# Nanobody variants against a RelE/StbE family toxin

The binder covered a surface where a short strand lay beside helices, forming a hydrophobic patch with lysines and glutamates around its rim. That surface belonged to a bacterial mRNA interferase toxin of the RelE/StbE family, part of a type II toxin-antitoxin system.

Target sequence: MAGYSIFFRKSVEKDLSGIPKKDVMKILGRIKDLENDPRPPGSEKLTGQERYRLRQRKYRIVYTIQDDELTVWIVTIGHGKDVYR

Starting nanobody (VHH): QVQLQESGGGLVQAGGSLRLSCTTSGFTFPIKSISWFRQAPGEEREFVGAINVNIDEIDYADSVEGRFTISRDNAKNTFYLQMNSLKTEDTAVYYCARPRFPGVVARLELAYDVWGQGTQVTVSS

This is the structural model for those sequences.
């Protein structure tokens, strides 16, 4: 069974520090699901980029997928209007 | 049932040394990473250091670097925090924690999903 390893870019810790703890827990749960399926329903590849976006309520999770290494890198997390495409 | 248990805390004079242990049990596979956090009275829990055995990386908070050393027993069930040159500012309850994501060692406490009960370290002048 293929499983993906999750990694955070360094800025992600700062992104999470500005989010209420209850919302952080839900965001981390959504990210956990990427271990089994890095392209779940609701995931969207950003036009002209090798990046993916997943929504958790008002938050957006931007990440990349390296299928050859079975890894997912979380790039940014933020409020929908503040997360650039 | 998965558990982490700290031990080795106690009262020690400033300048002294103390070694904490974090014993892991109930996990299907040996834990590859853990972090140490501490909480002083009236303070928030703060990062002390972390070890990721998979990539042989160890990270320390600036306040303890050079004085504290993290290691692991070859039997792979116990992690250690060796604390040297202790200061009164090091007085706190010390916790070990397992990362929520095995490959992510972060300074953010919410990145950890299993915590020990804590062990008190008191450094007297």
């Amino acid at each position: 069974m293929a499983g993906y390893s999750i990694f955070f870019r360094k800025s992600v810790e700062k992104d999470l520090s500005g989010i209420p703890k209850k919302d952080v827990m839900k965001i981390l749960g959504r990210i956990k699901d990427l271990e089994n399926d890095p392209r779940p329903p609701g995931s969207e590849k950003l036009t002209g980029q090798e990046r993916y976006r997943l929504r958790q309520r008002k938050y957006r999770i931007v990440y990349t997928i390296q299928d050859d290494e079975l890894t997912v890198w979380i790039v940014t997390i933020g409020h929908g209007k503040d997360v650039y495409r | 049932q998965v558990q982490l248990q700290e031990s080795g805390g106690g009262l020690v004079q400033a300048g002294g040394s103390l070694r904490l242990s974090c014993t892991t049990s109930g996990f299907t596979f040996p834990i590859k990473s853990i972090s140490w956090f501490r909480q002083a009275p009236g303070e928030e829990r703060e990062f002390v250091g972390a070890i990721n055995v998979n990539i042989d990386e160890i990270d320390y908070a600036d306040s303890v670097e050079g004085r504290f050393t993290i290691s692991r027993d070859n039997a792979k069930n116990t992690f250690y925090l060796q604390m040297n040159s202790l200061k009164t500012e090091d007085t706190a309850v010390y916790y070990c924690a397992r990362p929520r994501f095995p490959g992510v060692v972060a300074r953010l406490e919410l990145a950890y999903d299993v915590w020990g009960q804590g062990t008190q370290v008191t450094v007297s002048s």

All structures and binding effects described here were computed, and none was measured. Numbering runs sequentially along each chain and follows no antibody scheme. Each trial made one substitution in the parent, meaning the best design up to that point.

The starting binder engaged the target through its CDR3 loop. Binder Arg100 and Phe101 lay against the helix bearing target Leu28 and Lys32, while binder Val104 rested on the strand. Binder residues 106 to 110 ran past target Glu13, Leu16, Lys21, Val24 and Met25.

## CDR3 along the strand and helix

In trial 1, Phe101→Val reduced predicted binding. The binder's ring had nestled among target Ile6, Phe8, Leu28, Ile31 and Lys32, bridging strand and helix. The variant could not be placed reliably, but valine was probably too short to span that pocket.

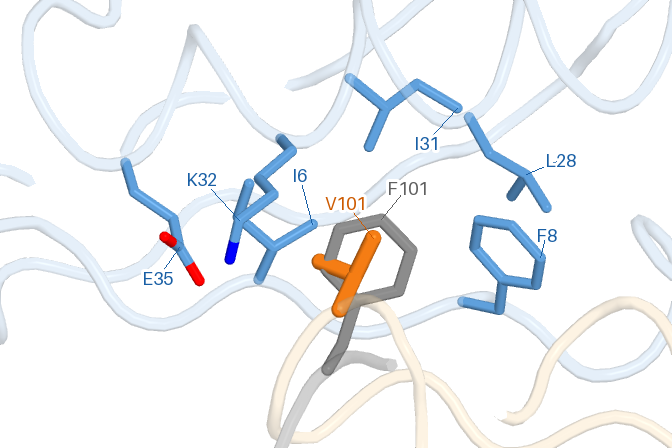
Binder Phe101→Val, with the old side chain in gray, the new one in orange, and target Ile6, Phe8, Leu28, Ile31, Lys32 and Glu35 in blue. Here and below, any dashes link polar atoms that lie close in one sampled model; some don't hold up in repeat predictions, and the text doesn't count them.

Trial 2 made Leu110→Ala, and predicted binding was reduced. The leucine had covered target Lys21, Val24 and Met25, and the alanine variant gave no dependable model of the complex. This parent may have relied on that nonpolar contact to seat the loop.

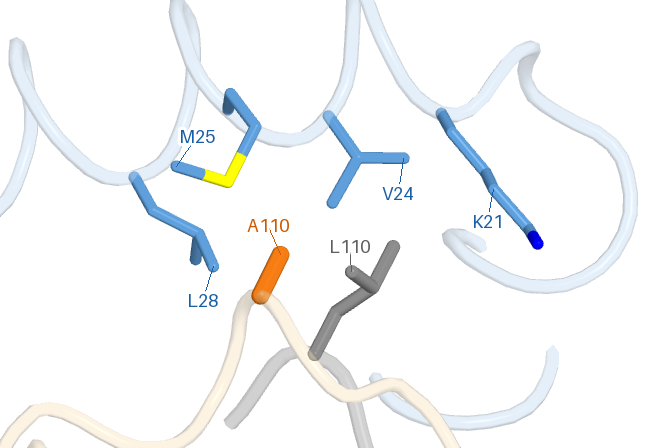
Binder Leu110→Ala beside target Lys21, Val24, Met25 and Leu28.

Gly103→Val, in trial 3, reduced predicted binding. The glycine had only grazed target Ile6 and Phe7, and the variant's position was uncertain. A branched side chain may have crowded the strand or disfavored a backbone turn that glycine allowed.

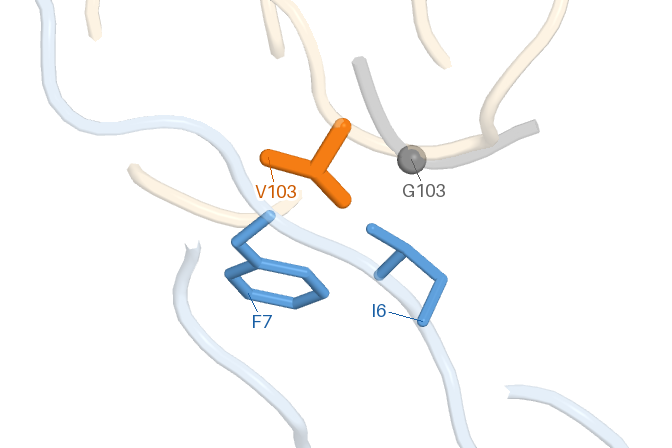
Binder Gly103→Val beside target Ile6 and Phe7.

With Arg100→Ile in trial 4, predicted binding improved, and the variant became the parent. The backbone hydrogen bond to target Lys32 remained, while packing shifted from target Leu28 to Lys32. Isoleucine plausibly suited the lysine's hydrocarbon stem better, without bringing a second positive charge near it.

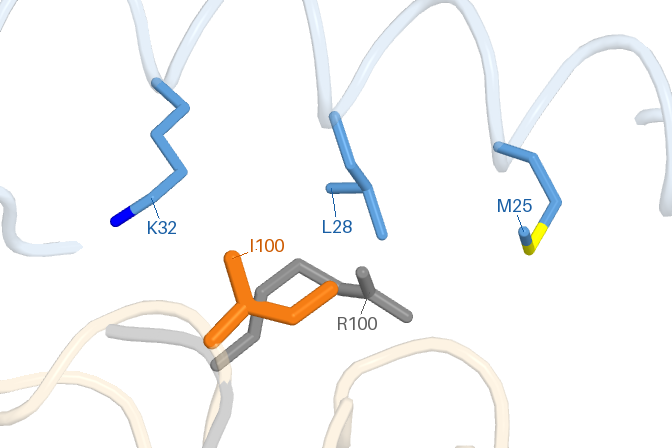
Binder Arg100→Ile with target Met25, Leu28 and Lys32.

Trial 5, Pro102→Arg, reduced predicted binding. Proline had made only slight contact with target Glu35, whereas the arginine formed a backbone hydrogen bond to it. Contact with target Phe8 also passed from binder Val104 to Ala106. Losing proline's rigidity may have cost more than the new bond returned.

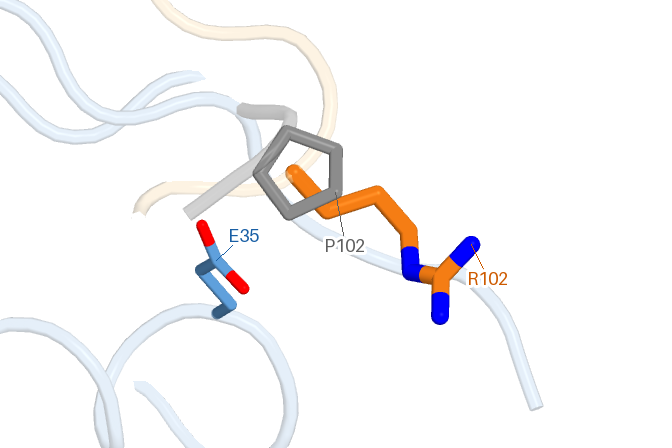
Binder Pro102→Arg near target Glu35, with the old binder laid onto the new pose.

In trial 6, Phe101→His greatly reduced predicted binding. No trustworthy pose emerged to compare with the phenylalanine's fit between strand and helix. Histidine kept a flat ring, but a smaller and more polar one, which probably matched target Ile6, Phe8, Leu28 and Ile31 poorly.

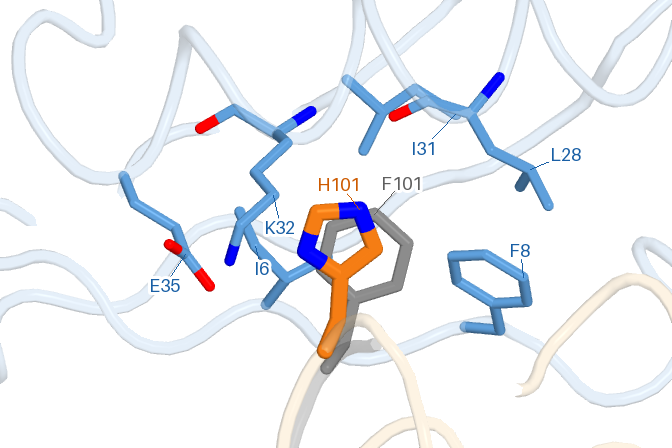
Binder Phe101→His among target Ile6, Phe8, Leu28, Ile31 and Lys32, with the variant laid onto the earlier design's pose.

## Around target Phe7 and Phe8

Trial 7 made Ile55→Leu in CDR2 and left predicted binding essentially unchanged. Isoleucine had no consistent contact with the target, while leucine reached Phe7. That added touch brought no evident benefit, and the parent kept Ile55.

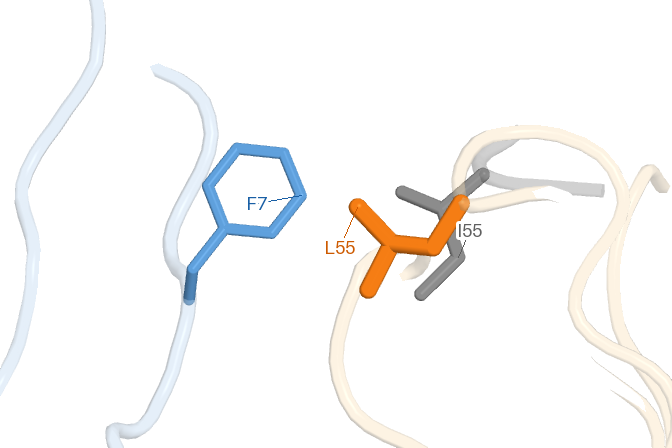
Binder Ile55→Leu beside target Phe7.

Ala111→Phe in CDR3 improved predicted binding in trial 8 and was carried forward. Where alanine had scarcely reached target Leu28, the ring lay against Phe8, Leu16 and Leu28, probably covering hydrophobic surface that had been underused. Nearby, binder Leu108 gave up its contact with target Leu16 and gained a backbone hydrogen bond to Glu13.

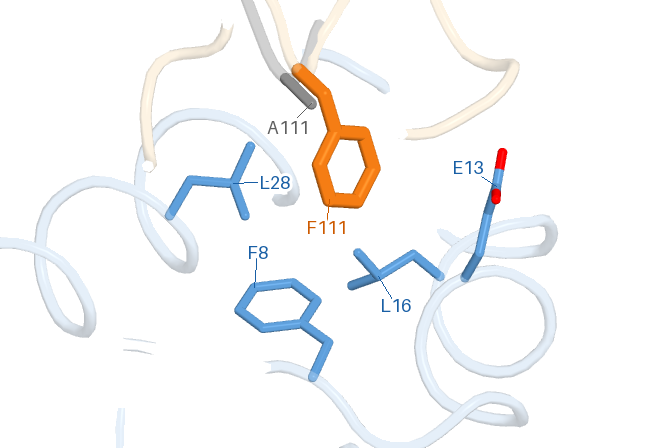
Binder Ala111→Phe with target Phe8, Glu13, Leu16 and Leu28.

After Val104→Leu in trial 9, predicted binding was sharply reduced. Valine had touched both target Phe7 and Phe8, but leucine kept only Phe8. Binder Ile100 also lost its hydrogen bond to target Lys32, and binder Leu110 its contact with target Met25. These scattered losses suggested that the longer side chain had displaced the loop.

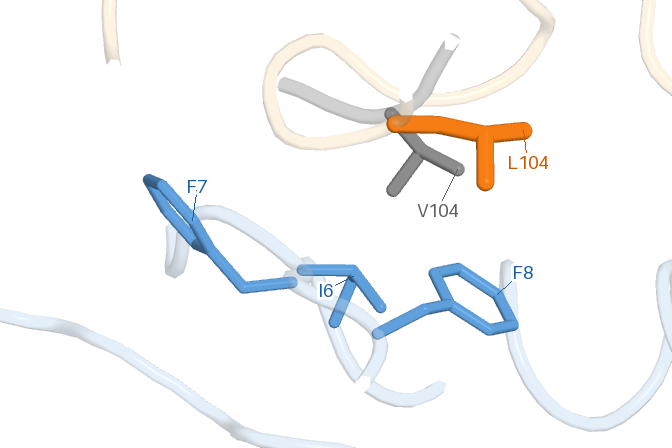
Binder Val104→Leu against target Ile6, Phe7 and Phe8.

Trial 10 repeated Phe101→Val, now alongside Ile100 and Phe111, and predicted binding was greatly reduced. The parent's ring had still occupied the pocket between target Phe8 and Ile31, and the variant again had no reliable placement. The second phenylalanine at binder position 111 apparently could not stand in for it.

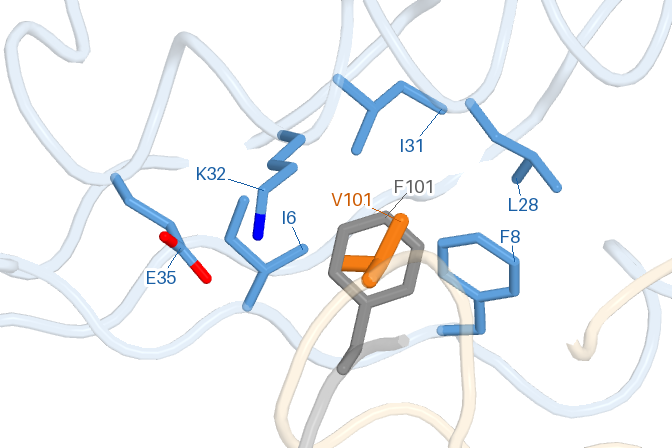
Binder Phe101→Val among target Ile6, Phe8, Leu28, Ile31 and Lys32.

## The rim at target Glu13 and Lys21

In trial 11, Leu108→Asp reduced predicted binding. The backbone hydrogen bond to target Glu13 survived, but packing against that residue disappeared. Placing a carboxylate near the glutamate probably introduced charge repulsion.

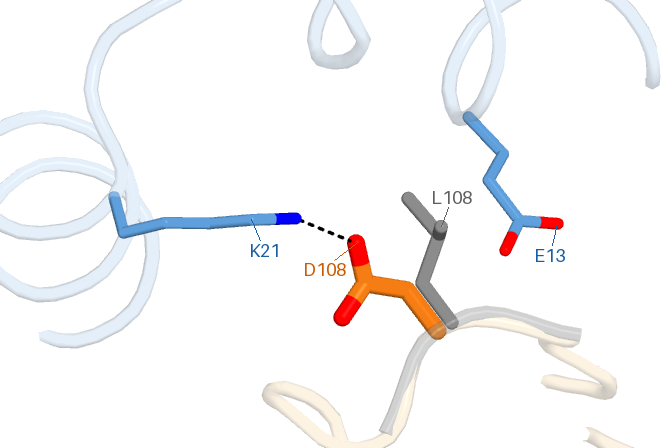
Binder Leu108→Asp with target Glu13 and Lys21.

Trial 12 introduced Ala106→His, which reduced predicted binding. Alanine had only brushed target Glu13 in this parent, and histidine pressed against it. However, binder Arg107 and Leu108 both lost their backbone hydrogen bonds to Glu13, and Leu108 lost its packing there too. The larger side chain seemed to separate the glutamate from the loop's backbone.

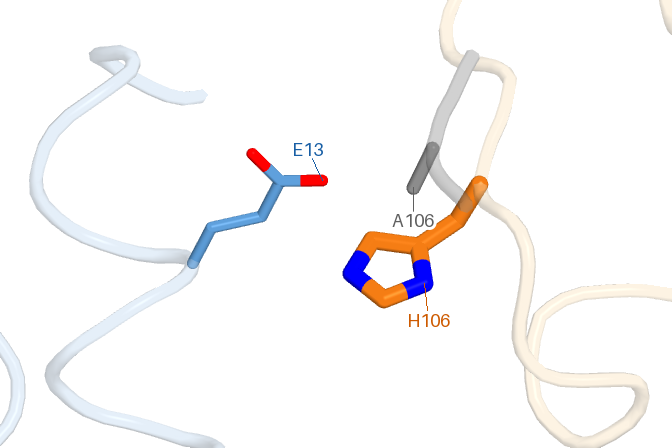
Binder Ala106→His beside target Glu13.

Leu110→Ala was tried again in trial 13, where it improved predicted binding and entered the parent. Of the leucine's contacts with target Lys21, Val24 and Met25, alanine kept only Val24. Binder Glu109, however, gained packing on target Lys21 and recovered a salt bridge to it that the starting design had made. The smaller neighbor may have left room for that pairing.

The same substitution had reduced predicted binding in trial 2, before Ile100 and Phe111 were present. Phe111 might have taken over the anchoring of this end of the loop, but no variant separated its influence from that of Ile100.

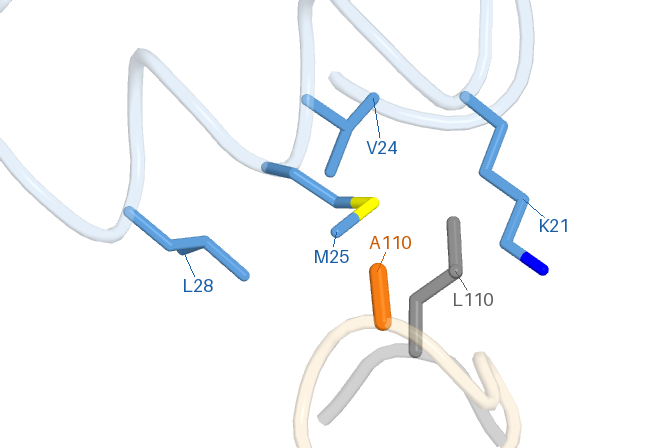
Binder Leu110→Ala with target Lys21, Val24, Met25 and Leu28.

## The hydrophobic center around target Leu28

With Phe101→Leu in trial 14, predicted binding was reduced. Leucine held on to target Phe8, Ile31 and Lys32 but missed Ile6 and Leu28. Binder Ile100 shifted its packing from target Lys32 to Leu28, and binder Val104 lost target Phe7. Binder Ala106 and Ala110 picked up target Glu13 and Lys21, respectively, but those gains apparently did not offset a less completely filled pocket.

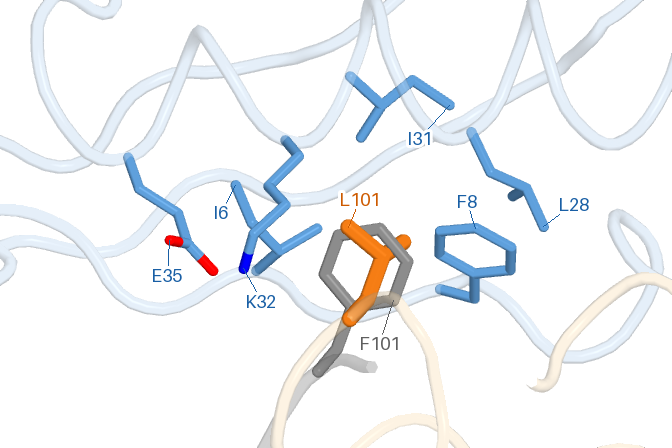
Binder Phe101→Leu among target Ile6, Phe8, Leu28, Ile31 and Lys32.

Trial 15, Phe111→Leu, reduced predicted binding. Leucine still met target Phe8 and Leu28 but fell short of Leu16. Binder Glu109 lost its packing on target Lys21, while binder Ala106 gained contact with target Glu13. The ring's greater reach probably explained its advantage over both leucine and alanine.

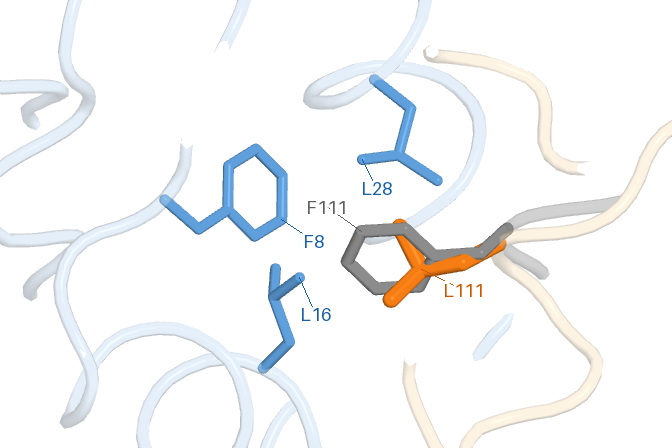
Binder Phe111→Leu with target Phe8, Leu16 and Leu28.

## The flanks at target Glu13 and Phe7

In trial 16, Leu108→Asn left predicted binding about unchanged, so leucine stayed. Like aspartate, asparagine kept the backbone hydrogen bond to target Glu13 and lost the packing. Because the two are similar in size, the comparison pointed to charge as aspartate's likely liability.

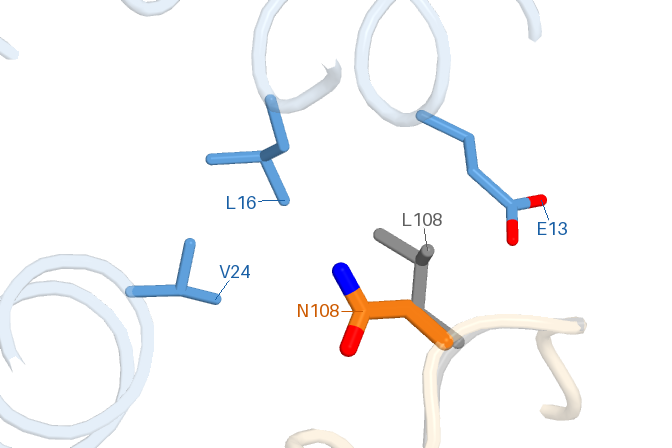
Binder Leu108→Asn with target Glu13, Leu16 and Val24.

Trial 17 made Asn54→Arg in CDR2; predicted binding improved, and the substitution was retained. Asparagine had made no lasting contact, whereas arginine lay against target Phe7. Its length and flat, charged tip may have allowed a cation–π interaction with the ring.

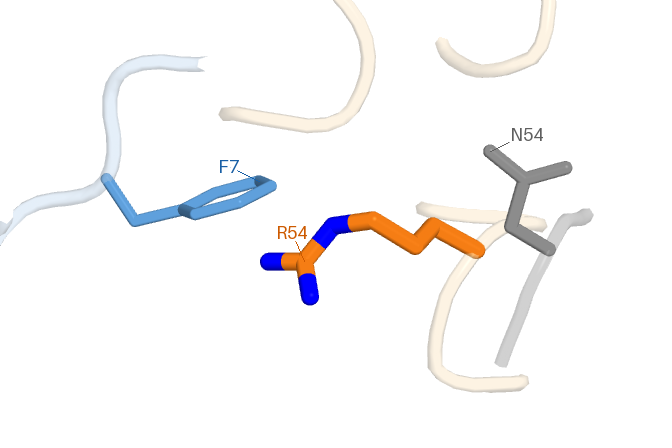
Binder Asn54→Arg beside target Phe7.

Leu108→Arg, in trial 18, strongly reduced predicted binding. In this parent, leucine had touched target Glu13 and Leu16 and made a backbone hydrogen bond to Glu13. Arginine exchanged all of this for a hydrogen bond to the backbone of target Leu16. Since asparagine had been tolerated without the packing, the lost Glu13 bond and the difficulty of accommodating a long, charged side chain were the likelier causes.

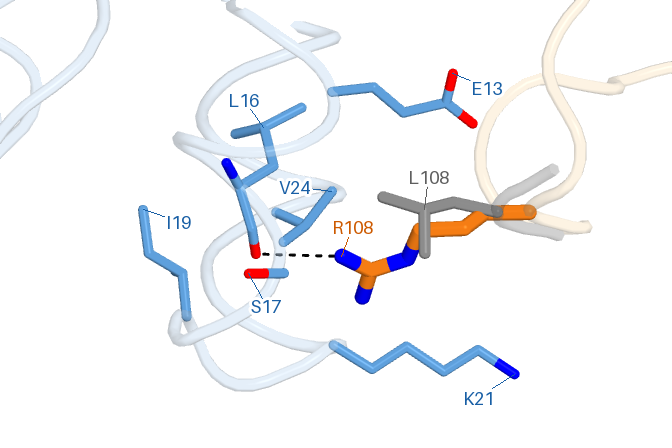
Binder Leu108→Arg with target Glu13, Leu16, Ser17, Ile19, Lys21 and Val24.

In trial 19, Arg54→Met reduced predicted binding. The contact with target Phe7 was lost, and methionine found no stable replacement. A long, flexible side chain therefore seemed insufficient, consistent with a role for arginine's guanidinium group.

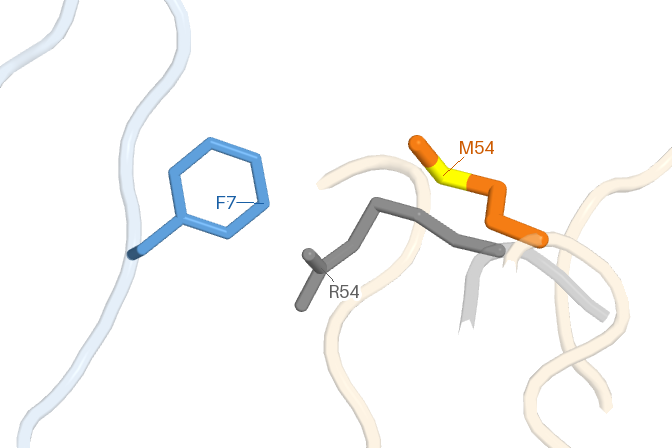
Binder Arg54→Met beside target Phe7.

## The whole interface

The best design was the variant from trial 17, carrying Asn54→Arg, Arg100→Ile, Leu110→Ala and Ala111→Phe. Its predicted binding was greatly improved over the start, and its interface was modelled with confidence.

Final sequence: QVQLQESGGGLVQAGGSLRLSCTTSGFTFPIKSISWFRQAPGEEREFVGAINVRIDEIDYADSVEGRFTISRDNAKNTFYLQMNSLKTEDTAVYYCARPIFPGVVARLEAFYDVWGQGTQVTVSS

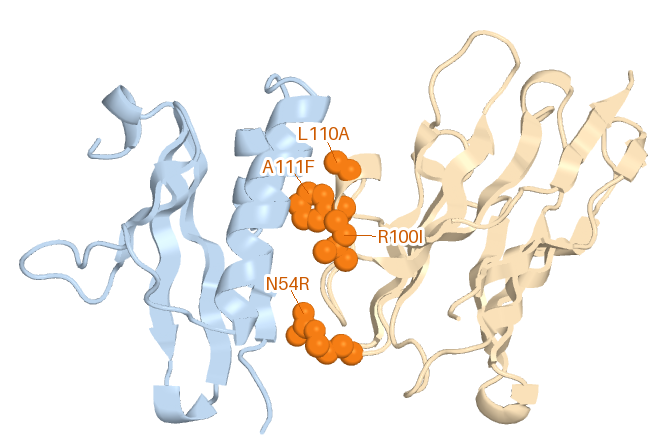
The final complex, with the target in pale blue, the binder in pale orange and the side chains that differ from the start as orange spheres.

The predictions favored two binder phenylalanines on the target's hydrophobic patch: Phe101 in the pocket lined by Ile6, Phe8, Leu28, Ile31 and Lys32, and Phe111 across Phe8, Leu16 and Leu28. Around them, they favored isoleucine at 100 against target Lys32, valine at 104 on the strand, and arginine at 54 against target Phe7. At the rim, the preferred loop bonded to target Glu13 through the backbone at 107 and 108 and paired binder Glu109 with target Lys21. Neutral leucine or asparagine served at 108, and alanine was preferred at 110 only with Ile100 and Phe111 in place.

The predictions disfavored smaller or more polar replacements for Phe101, smaller ones for Phe111, and a charge of either sign at 108. They also went against added bulk at binder Pro102, Gly103, Val104 and Ala106, where the compact residues fared better in every comparison made.